# Editing a minibinder against a GatB/YqeY domain-containing protein

The target was a GatB/YqeY domain-containing protein from Alphaproteobacteria.

Target sequence: MDMRAKVNAVLKQAMKDKDAERVSTLRLINAAIKDKDIAARGAGDDEAQGCGDGDVLAILGKMTKQRQESARAYEEGGRLDLAERERREIEVIEEFLPKQLDEDEVSKAIGTAISATGAQSIRDMGKVMGELKSRYTGQMDFGKVGPMVKDRLCQAAPGQC

Starting binder: SIREQIAFLERVLGRLRARLRALERLEREVERDIAEEGRDEALVLLLEEYRRGIAATEAIIAHLERWVRELRAQ

Predicted complex (target, then binder):
């Protein structure tokens, strides 16, 4: 079953369940896919067949990243309720992506990578990031994880920070 | 910097305005479905959810627009 078919099957079930919030997110996904289809056909090239699975995954990844950025802005503006709504939408989108590591799993992965590389200070950060990327590409946000690795290495060697 | 904060907030605003347009389009689609198929309970709940999402998105946009104006006044 292709990605469009999977999204539509989940949407159909959410409508039967009368889960309005979930349906709203799924229809936003379909709207983004439709907008991509329209943009491709407007470009007028021979490859304008509509979105394939790779295109859908890219759309979902972009939607997730944008919502993560918005959630951070909402938190800085004191709107934690809206940040939480963004995170619930991310959860729906992530059902269609490779499994993402949660915060505890990321923290454990960082610890394992530090141990595996023998890292002792922030000078070893490149080794730790390289290990994490080799094992978890597609499963964590390395832009967010980088500061977490730095904090862990600074805590292990406080005088080095 | 204030300049970097403004640029970031304006990027978030642009994305929120696009989302608002998508939600408004979807709201109109549900209104048409109700007109054609009748007031099915699932469709009514969905319309209410879109309306809540639109209102929330409008409130955020207004809040962030005020924040940008305050930053520019500095």
């Amino acid at each position: 079953m292709d990605m469009r078919a999977k999204v539509n099957a989940v949407l159909k079930q959410a409508m039967k369940d009368k889960d309005a919030e979930r349906v709203s997110t799924l229809r936003l996904i379909n709207a983004a896919i439709k907008d991509k289809d329209i943009a491709a056909r407007g470009a007028g090239d021979d490859e304008a067949q509509g979105c394939g699975d790779g295109d859908v995954l890219a759309i979902l990844g972009k939607m997730t990243k944008q919502r993560q950025e918005s959630a951070r802005a909402y938190e800085e503006g004191g709107r934690l309720d809206l940040a939480e709504r963004e995170r619930r939408e991310i959860e729906v989108i992530e059902e269609f992506l490779p499994k993402q590591l949660d915060e505890d799993e990321v923290s454990k992965a960082i610890g394992t990578a530090i141990s595996a590389t023998g890292a002792q200070s922030i000078r070893d950060m490149g080794k730790v990031m390289g290990e994490l990327k080799s094992r978890y590409t597609g499963q964590m946000d390395f832009g967010k994880v980088g500061p977490m690795v730095k904090d862990r290495l600074c805590q292990a060697a406080p005088g080095q920070c | 910097s204030i300049r970097e904060q403004i640029a970031f907030l304006e990027r978030v605003l642009g994305r929120l305005r696009a989302r608002l347009r998508a939600l408004e389009r979807l709201e109109r689609e549900v209104e048409r479905d109700i007109a054609e198929e009748g007031r099915d309970e699932a469709l009514v709940l969905l319309l209410e959810e879109y309306r809540r999402g639109i209102a929330a998105t409008e409130a955020i946009i207004a809040h962030l627009e005020r924040w940008v104006r305050e930053l520019r006044a500095q």

All structures and binding outcomes described here were computed, not measured.

## Candidate 1: L16W + L26Y + W67A

On the binder's first helix, L16 grazed target Y74 and L26 rested against target R27 and L28. On its second, W67 covered target E76 and G77. The edits were predicted to destabilize the complex, so the start remained the working design. The variant could not be placed reliably, leaving crowding by the new rings and loss of W67 as guesses.

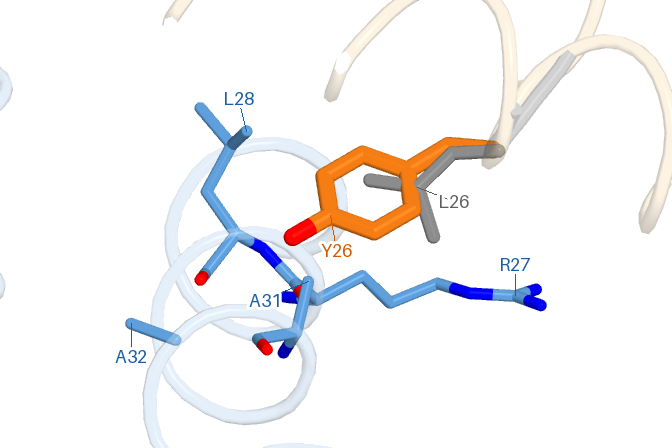
L26Y laid onto the earlier pose near target R27, L28, A31 and A32, with the old side chain gray, the new orange and target residues blue. The close-ups each come from a single predicted structure, whose polar contacts are dashed; the description keeps to bonds found in a majority of the models.

## Candidate 2: F8W + R15Q + D33E

Along helix 1, F8 touched target E69 and A73, R15 met target Q66 and paired with E69, and D33 had no steady partner. This set was predicted to stabilize the complex greatly and became the working design.

W8 additionally reached target R72 and E76. Q15 hydrogen-bonded to target E69, which gained a salt bridge with binder R11. E33 paired with target R27, probably thanks to glutamate's longer reach. No single edit could be credited.

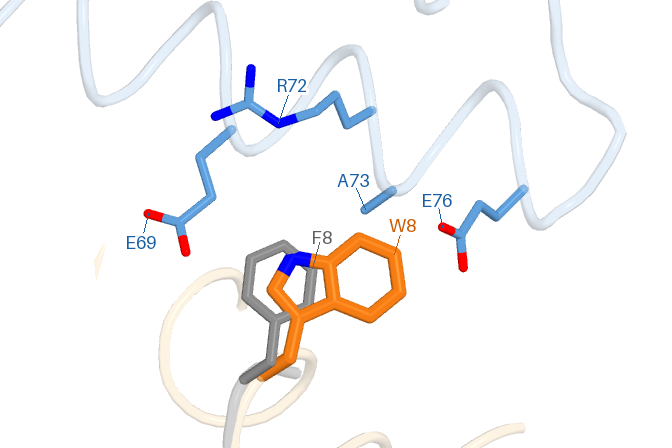
F8W beside target E69, R72, A73 and E76.

## Candidate 3: A22W + A42E + W67V

Binder A22 skimmed target L28, A42 on helix 2 skimmed target M15 and K18, and W67 lay against target E76 and G77. Strong destabilization was predicted. W22 spread over target L28, A31, A32 and D35, but binder L23 and L26 lost contacts and V67 found no partner. The bulky newcomer may have displaced useful packing.

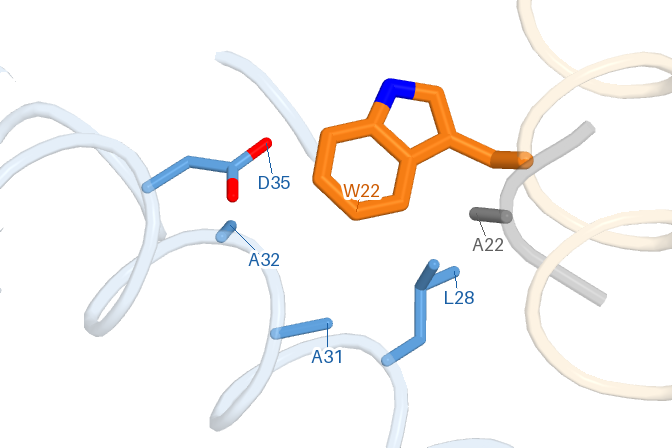
A22W with target L28, A31, A32 and D35.

## Candidate 4: V12F + L26V

In helix 1, V12 sat against target S70 and A73, and L26 against target R27, L28 and A31. Predicted stability hardly moved, and neither edit was kept. F12 met target E69 and S70, while binder V26 and W8 lost packing. New polar contacts from binder R19 and E49 may have compensated.

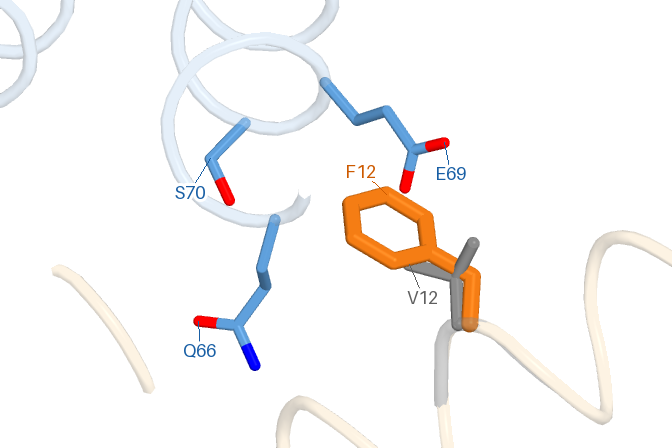
V12F near target Q66, E69 and S70, with the old binder laid onto the new pose.

## Candidate 5: R11Y + V12A + E41K

Binder R11 formed a salt bridge with target E69, V12 touched target S70 and A73, and E41 on helix 2 paired with target K18. The combination was predicted to destabilize the complex severely. No dependable structure emerged, but tyrosine cannot form a salt bridge, alanine fills less space, and lysine would likely repel target K18.

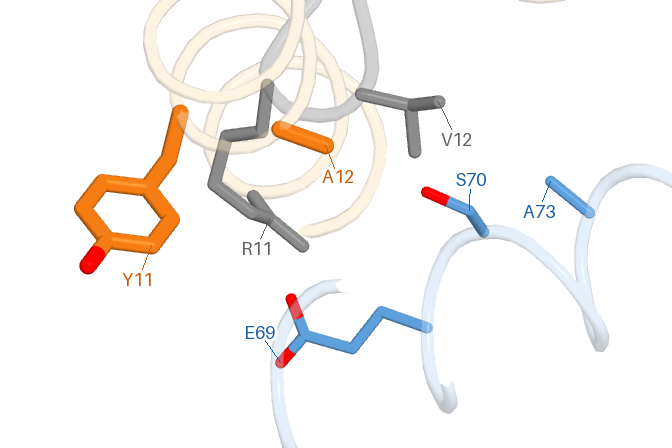
V12A and R11Y with target E69, S70 and A73.

## Candidate 6: R19M + I60E

R19 on helix 1 lay along target R67, despite their like charges, and bridged to target E86. I60 on helix 2 nestled against target Y74 and L82. The prediction was a large loss of stability, with no trustworthy binding geometry. Removing a salt bridge and pushing a charge onto a hydrophobic patch were both plausible costs.

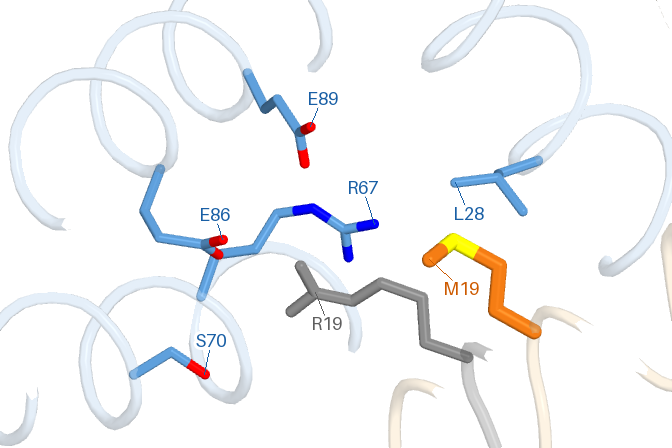
R19M among target L28, R67, S70, E86 and E89.

## Candidate 7: A22I + L45I

Binder A22 only brushed target L28, while L45 on helix 2 leaned on target K18. These edits were predicted to leave stability essentially unchanged and were not carried forward. I22 gained packing against target L28, but I45 lost hold of target K18, so small gains and losses may have cancelled.

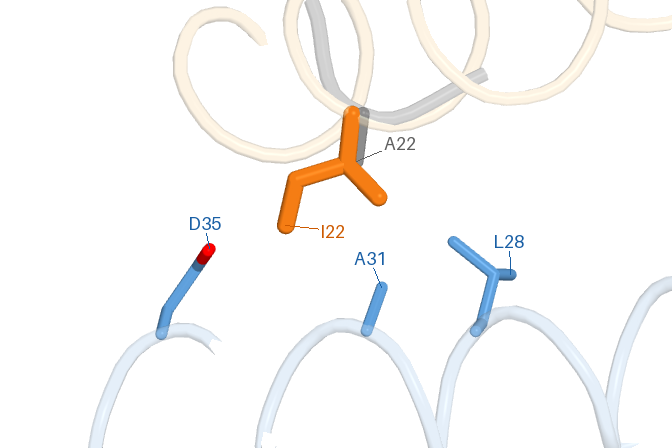
A22I near target L28, A31 and D35.

## Candidate 8: R19W + E41N

Both original binder residues made salt bridges, R19 to target E86 and E41 to target K18. Replacing them was predicted to destabilize the complex sharply. W19 lay against target L28 and R67, and N41 scarcely reached target K18. The added hydrophobic contact apparently could not repay the lost charge pairs.

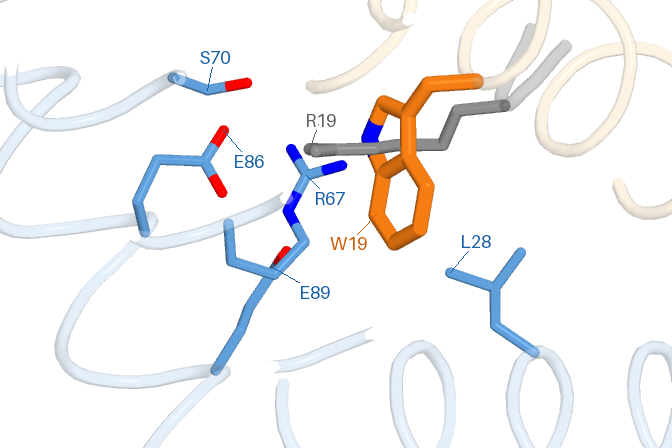
R19W among target L28, R67, S70, E86 and E89.

## Candidate 9: V12Q + L45M

Binder V12 contacted target S70 and A73, and L45 contacted target K18. The modelled complex was far less stable. Both replacements made only glancing contact, binder W8 lost target R72 and E76, and binder R11 lost its salt bridge. Since L45I had been tolerated, a polar side chain at position 12 seemed the likelier cause.

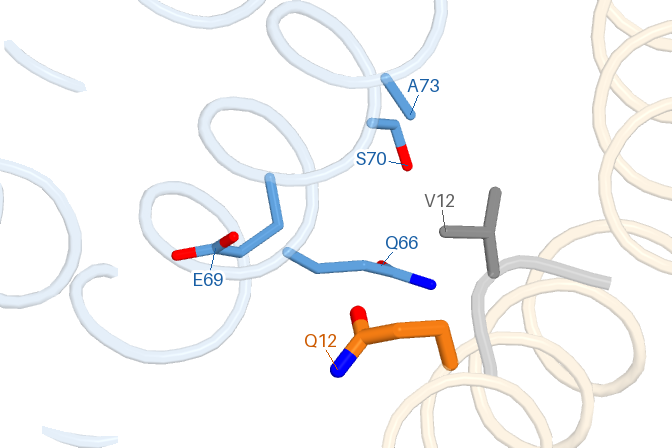
V12Q with target Q66, E69, S70 and A73.

## Candidate 10: L9V + E33I + E41R

L9 on helix 1 grazed target A73, while binder E33 and E41 paired with target R27 and K18, respectively. Heavy destabilization of the complex was predicted. V9 and I33 had no steady partners, and R41 put a positive charge beside target K18. Those basic target residues probably needed their acidic partners.

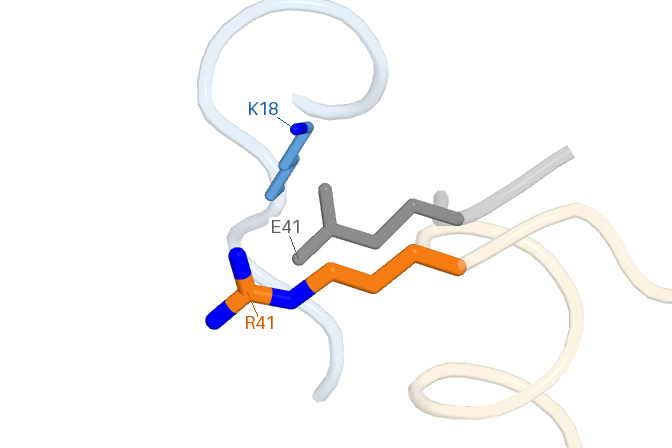
E41R beside target K18.

## Candidate 11: L16M + Y50V

Binder L16 lightly touched target Y74, and Y50 on helix 2 pressed against target S24. The pair was predicted to stabilize the complex substantially, and both edits entered the working design.

M16 merely skimmed target S70 and Y74, V50 skimmed target S24, and binder H63 gained contact with target G77. These contacts did not explain so large a gain. Perhaps a smaller residue at 50 or a more flexible one at 16 let the helices settle better.

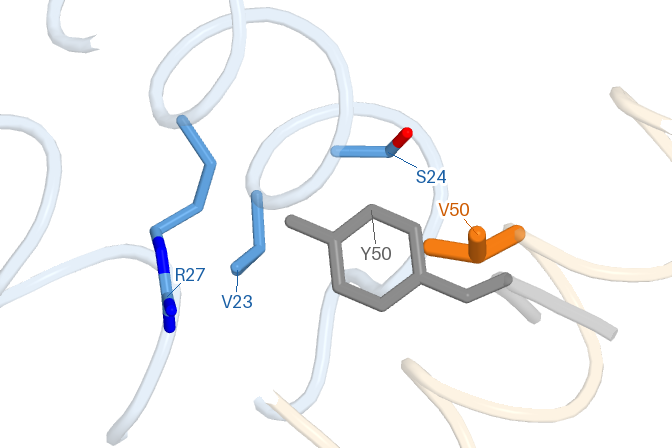
Y50V near target V23, S24 and R27.

## Candidate 12: R25E + L26F + L46V

On helix 1, R25 bridged to target D35 and L26 met target R27 and L28. On helix 2, L46 met target V23 and S24. Predicted stability fell steeply. The binder's placement was uncertain, though glutamate facing target D35 would be expected to repel it, and reshaping both leucines may have spoiled their fit.

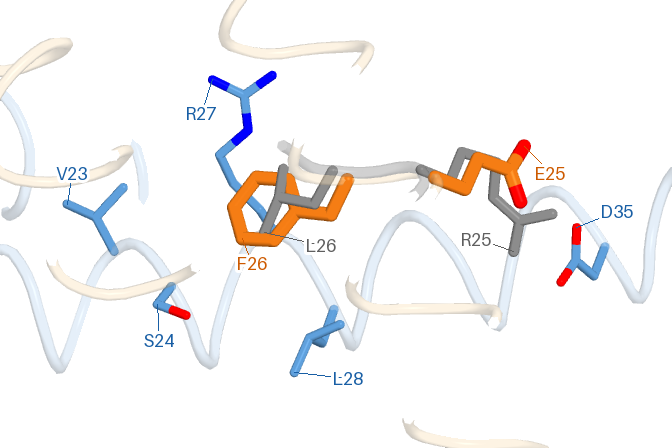
L26F and R25E with target V23, S24, R27, L28 and D35.

## Candidate 13: A42Y + E49K

In helix 2, A42 brushed target M15 and K18, while E49 touched target A20 and E21 and paired with R85. The edits were predicted to destabilize the complex strongly. Y42 lay against target K18, A20 and V23, K49 retained only target A20, and binder E41 lost its salt bridge. Both charge reversal and crowding near target K18 could have contributed.

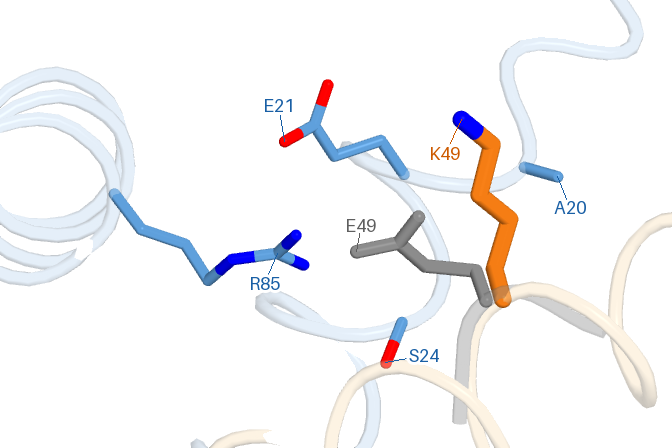
E49K among target A20, E21, S24 and R85.

## Candidate 14: L23I + E33G

On helix 1, L23 rested on target L28 and E33 paired with target R27. The result was a predicted destabilization. I23 preserved the contact with target L28, whereas G33 touched nothing steadily. That pointed toward E33G, which removed a salt bridge and introduced a residue that tends to loosen helices.

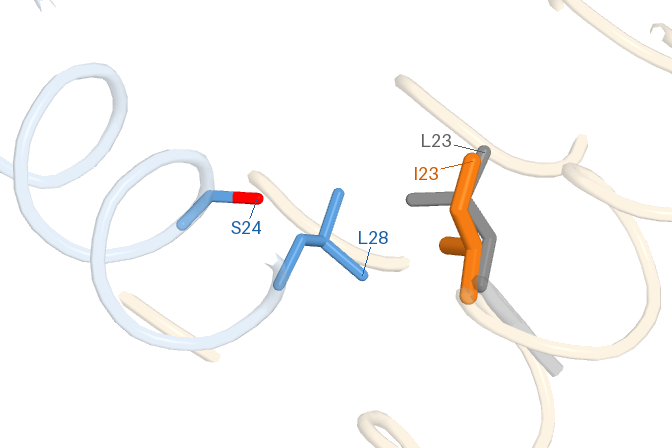
L23I beside target S24 and L28.

## Candidate 15: W8F + A59D

Binder W8 covered target R72, A73 and E76, and A59 on helix 2 just reached target R79. The complex was predicted to be about as stable as before, so the working design stood. F8 met target E69 and A73, and D59 formed a salt bridge with target R79. Either the effects offset each other or neither mattered much.

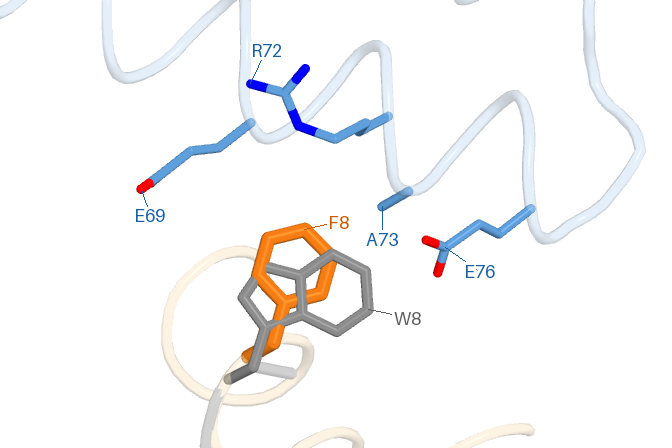
W8F with target E69, R72, A73 and E76.

## Candidate 16: R11I + L26Q + L43E

Binder R11 by now only grazed target E69, L26 lay against target R27 and L28, and L43 on helix 2 touched target M15. This set was predicted to destabilize the complex. I11 stayed marginal, Q26 hydrogen-bonded to target S24, and E43 largely lost target M15. The new hydrogen bonds apparently did not make up for the leucines' hydrophobic packing.

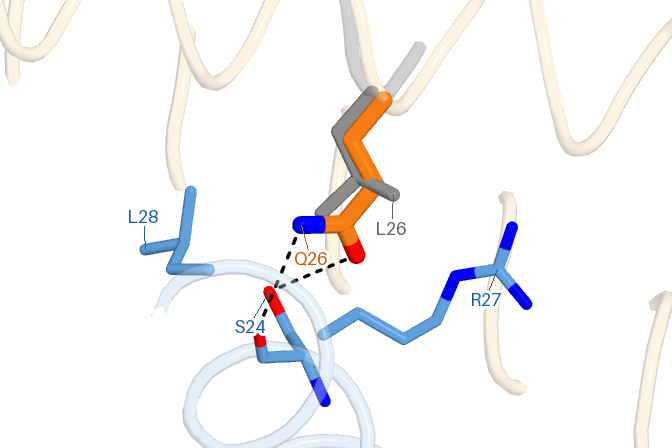
L26Q near target S24, R27 and L28.

## Candidate 17: M16I + R25K + L46Y

Binder M16 skimmed target S70 and Y74, R25 paired with target D35, and L46 sat on target V23 and S24. A much less stable complex was predicted. I16 remained in light contact, K25 failed to keep the salt bridge, and Y46 extended to target R27, which lost its pairing with binder E29. Lysine's shorter reach and tyrosine's bulk were possible causes.

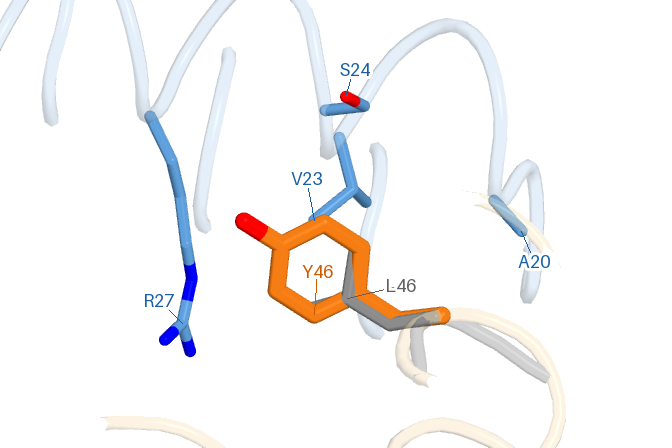
L46Y with target A20, V23, S24 and R27.

## Candidate 18: W8F + Q15H + G53A

Binder W8 lay over target R72, A73 and E76, Q15 touched target Q66 and hydrogen-bonded to E69, and G53 on helix 2 brushed target R85. No appreciable change in stability was predicted, and nothing was kept. H15 and A53 reproduced the old contacts, while F8 met target E69 and A73. This second neutral result involving W8F suggested that either ring could serve.

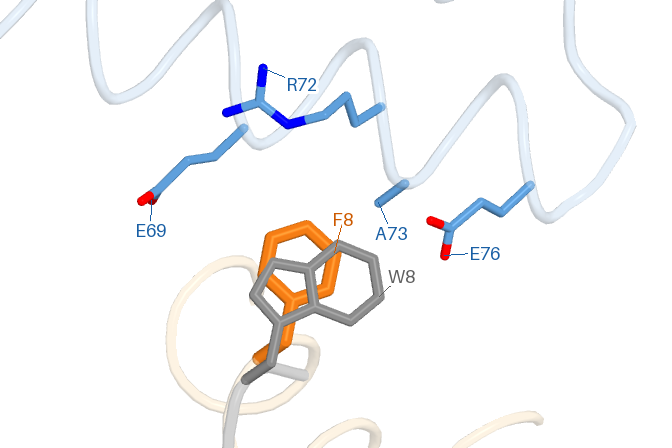
W8F beside target E69, R72, A73 and E76.

## Candidate 19: Q15Y + L23R + L46M

Binder Q15 engaged target Q66 and E69, L23 touched target L28, and L46 touched target V23 and S24. Together the edits were predicted to destabilize the complex greatly. Y15 kept the hydrogen bond, and M46 traded target S24 for R27. R23 paired with target E89 but sat near target R67 and R85, where repulsion may have outweighed that gain.

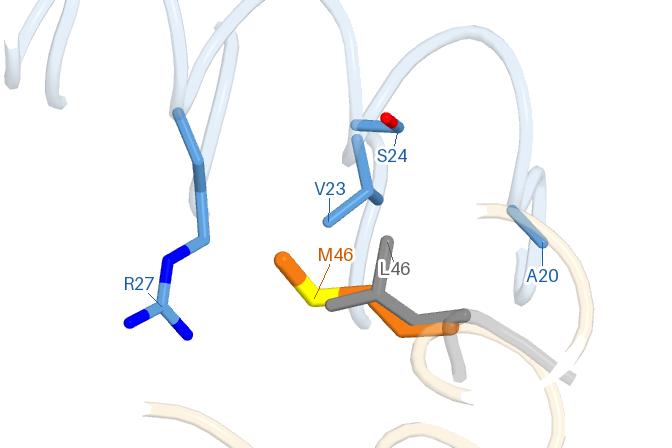
L46M near target A20, V23, S24 and R27.

## What this target wants from a binder

The best design was candidate 11, carrying F8W + R15Q + L16M + D33E + Y50V. It was predicted to form a far more stable complex than the start, and its interface was modelled with confidence.

Final sequence: SIREQIAWLERVLGQMRARLRALERLEREVEREIAEEGRDEALVLLLEEVRRGIAATEAIIAHLERWVRELRAQ

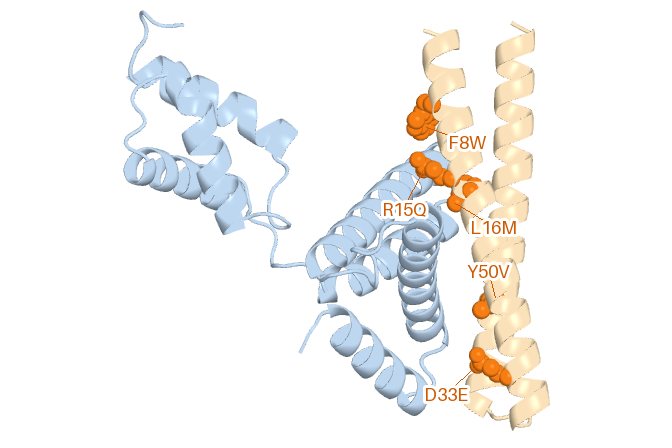
The final complex, with the target pale blue, the binder pale orange and side chains that differ from the start as orange spheres.

Because edits always came in groups, preferences at single positions remained inferences. The predictions favored matched charges: binder E29 and E33 facing target R27, E41 facing target K18 and E49 facing target R85, with binder R19 and R25 facing target E86 and D35, respectively.

They also favored medium-sized hydrophobic side chains: binder L23 and L26 around target L28, L43 on target M15, L46 on target V23, and I60 on target Y74 and L82. Elsewhere on the binder, they supported aromatic rings at 8 and 67, a nonpolar residue at 12, glutamine or histidine at 15 to hydrogen-bond with target E69, and M16 together with V50.

The predictions went against candidates that removed or reversed those charge pairs, made hydrophobic contact positions polar, or put large rings at binder positions 19, 22, 26, 42 or 46. New contacts generally brought no predicted benefit when they displaced that network of salt bridges and packing.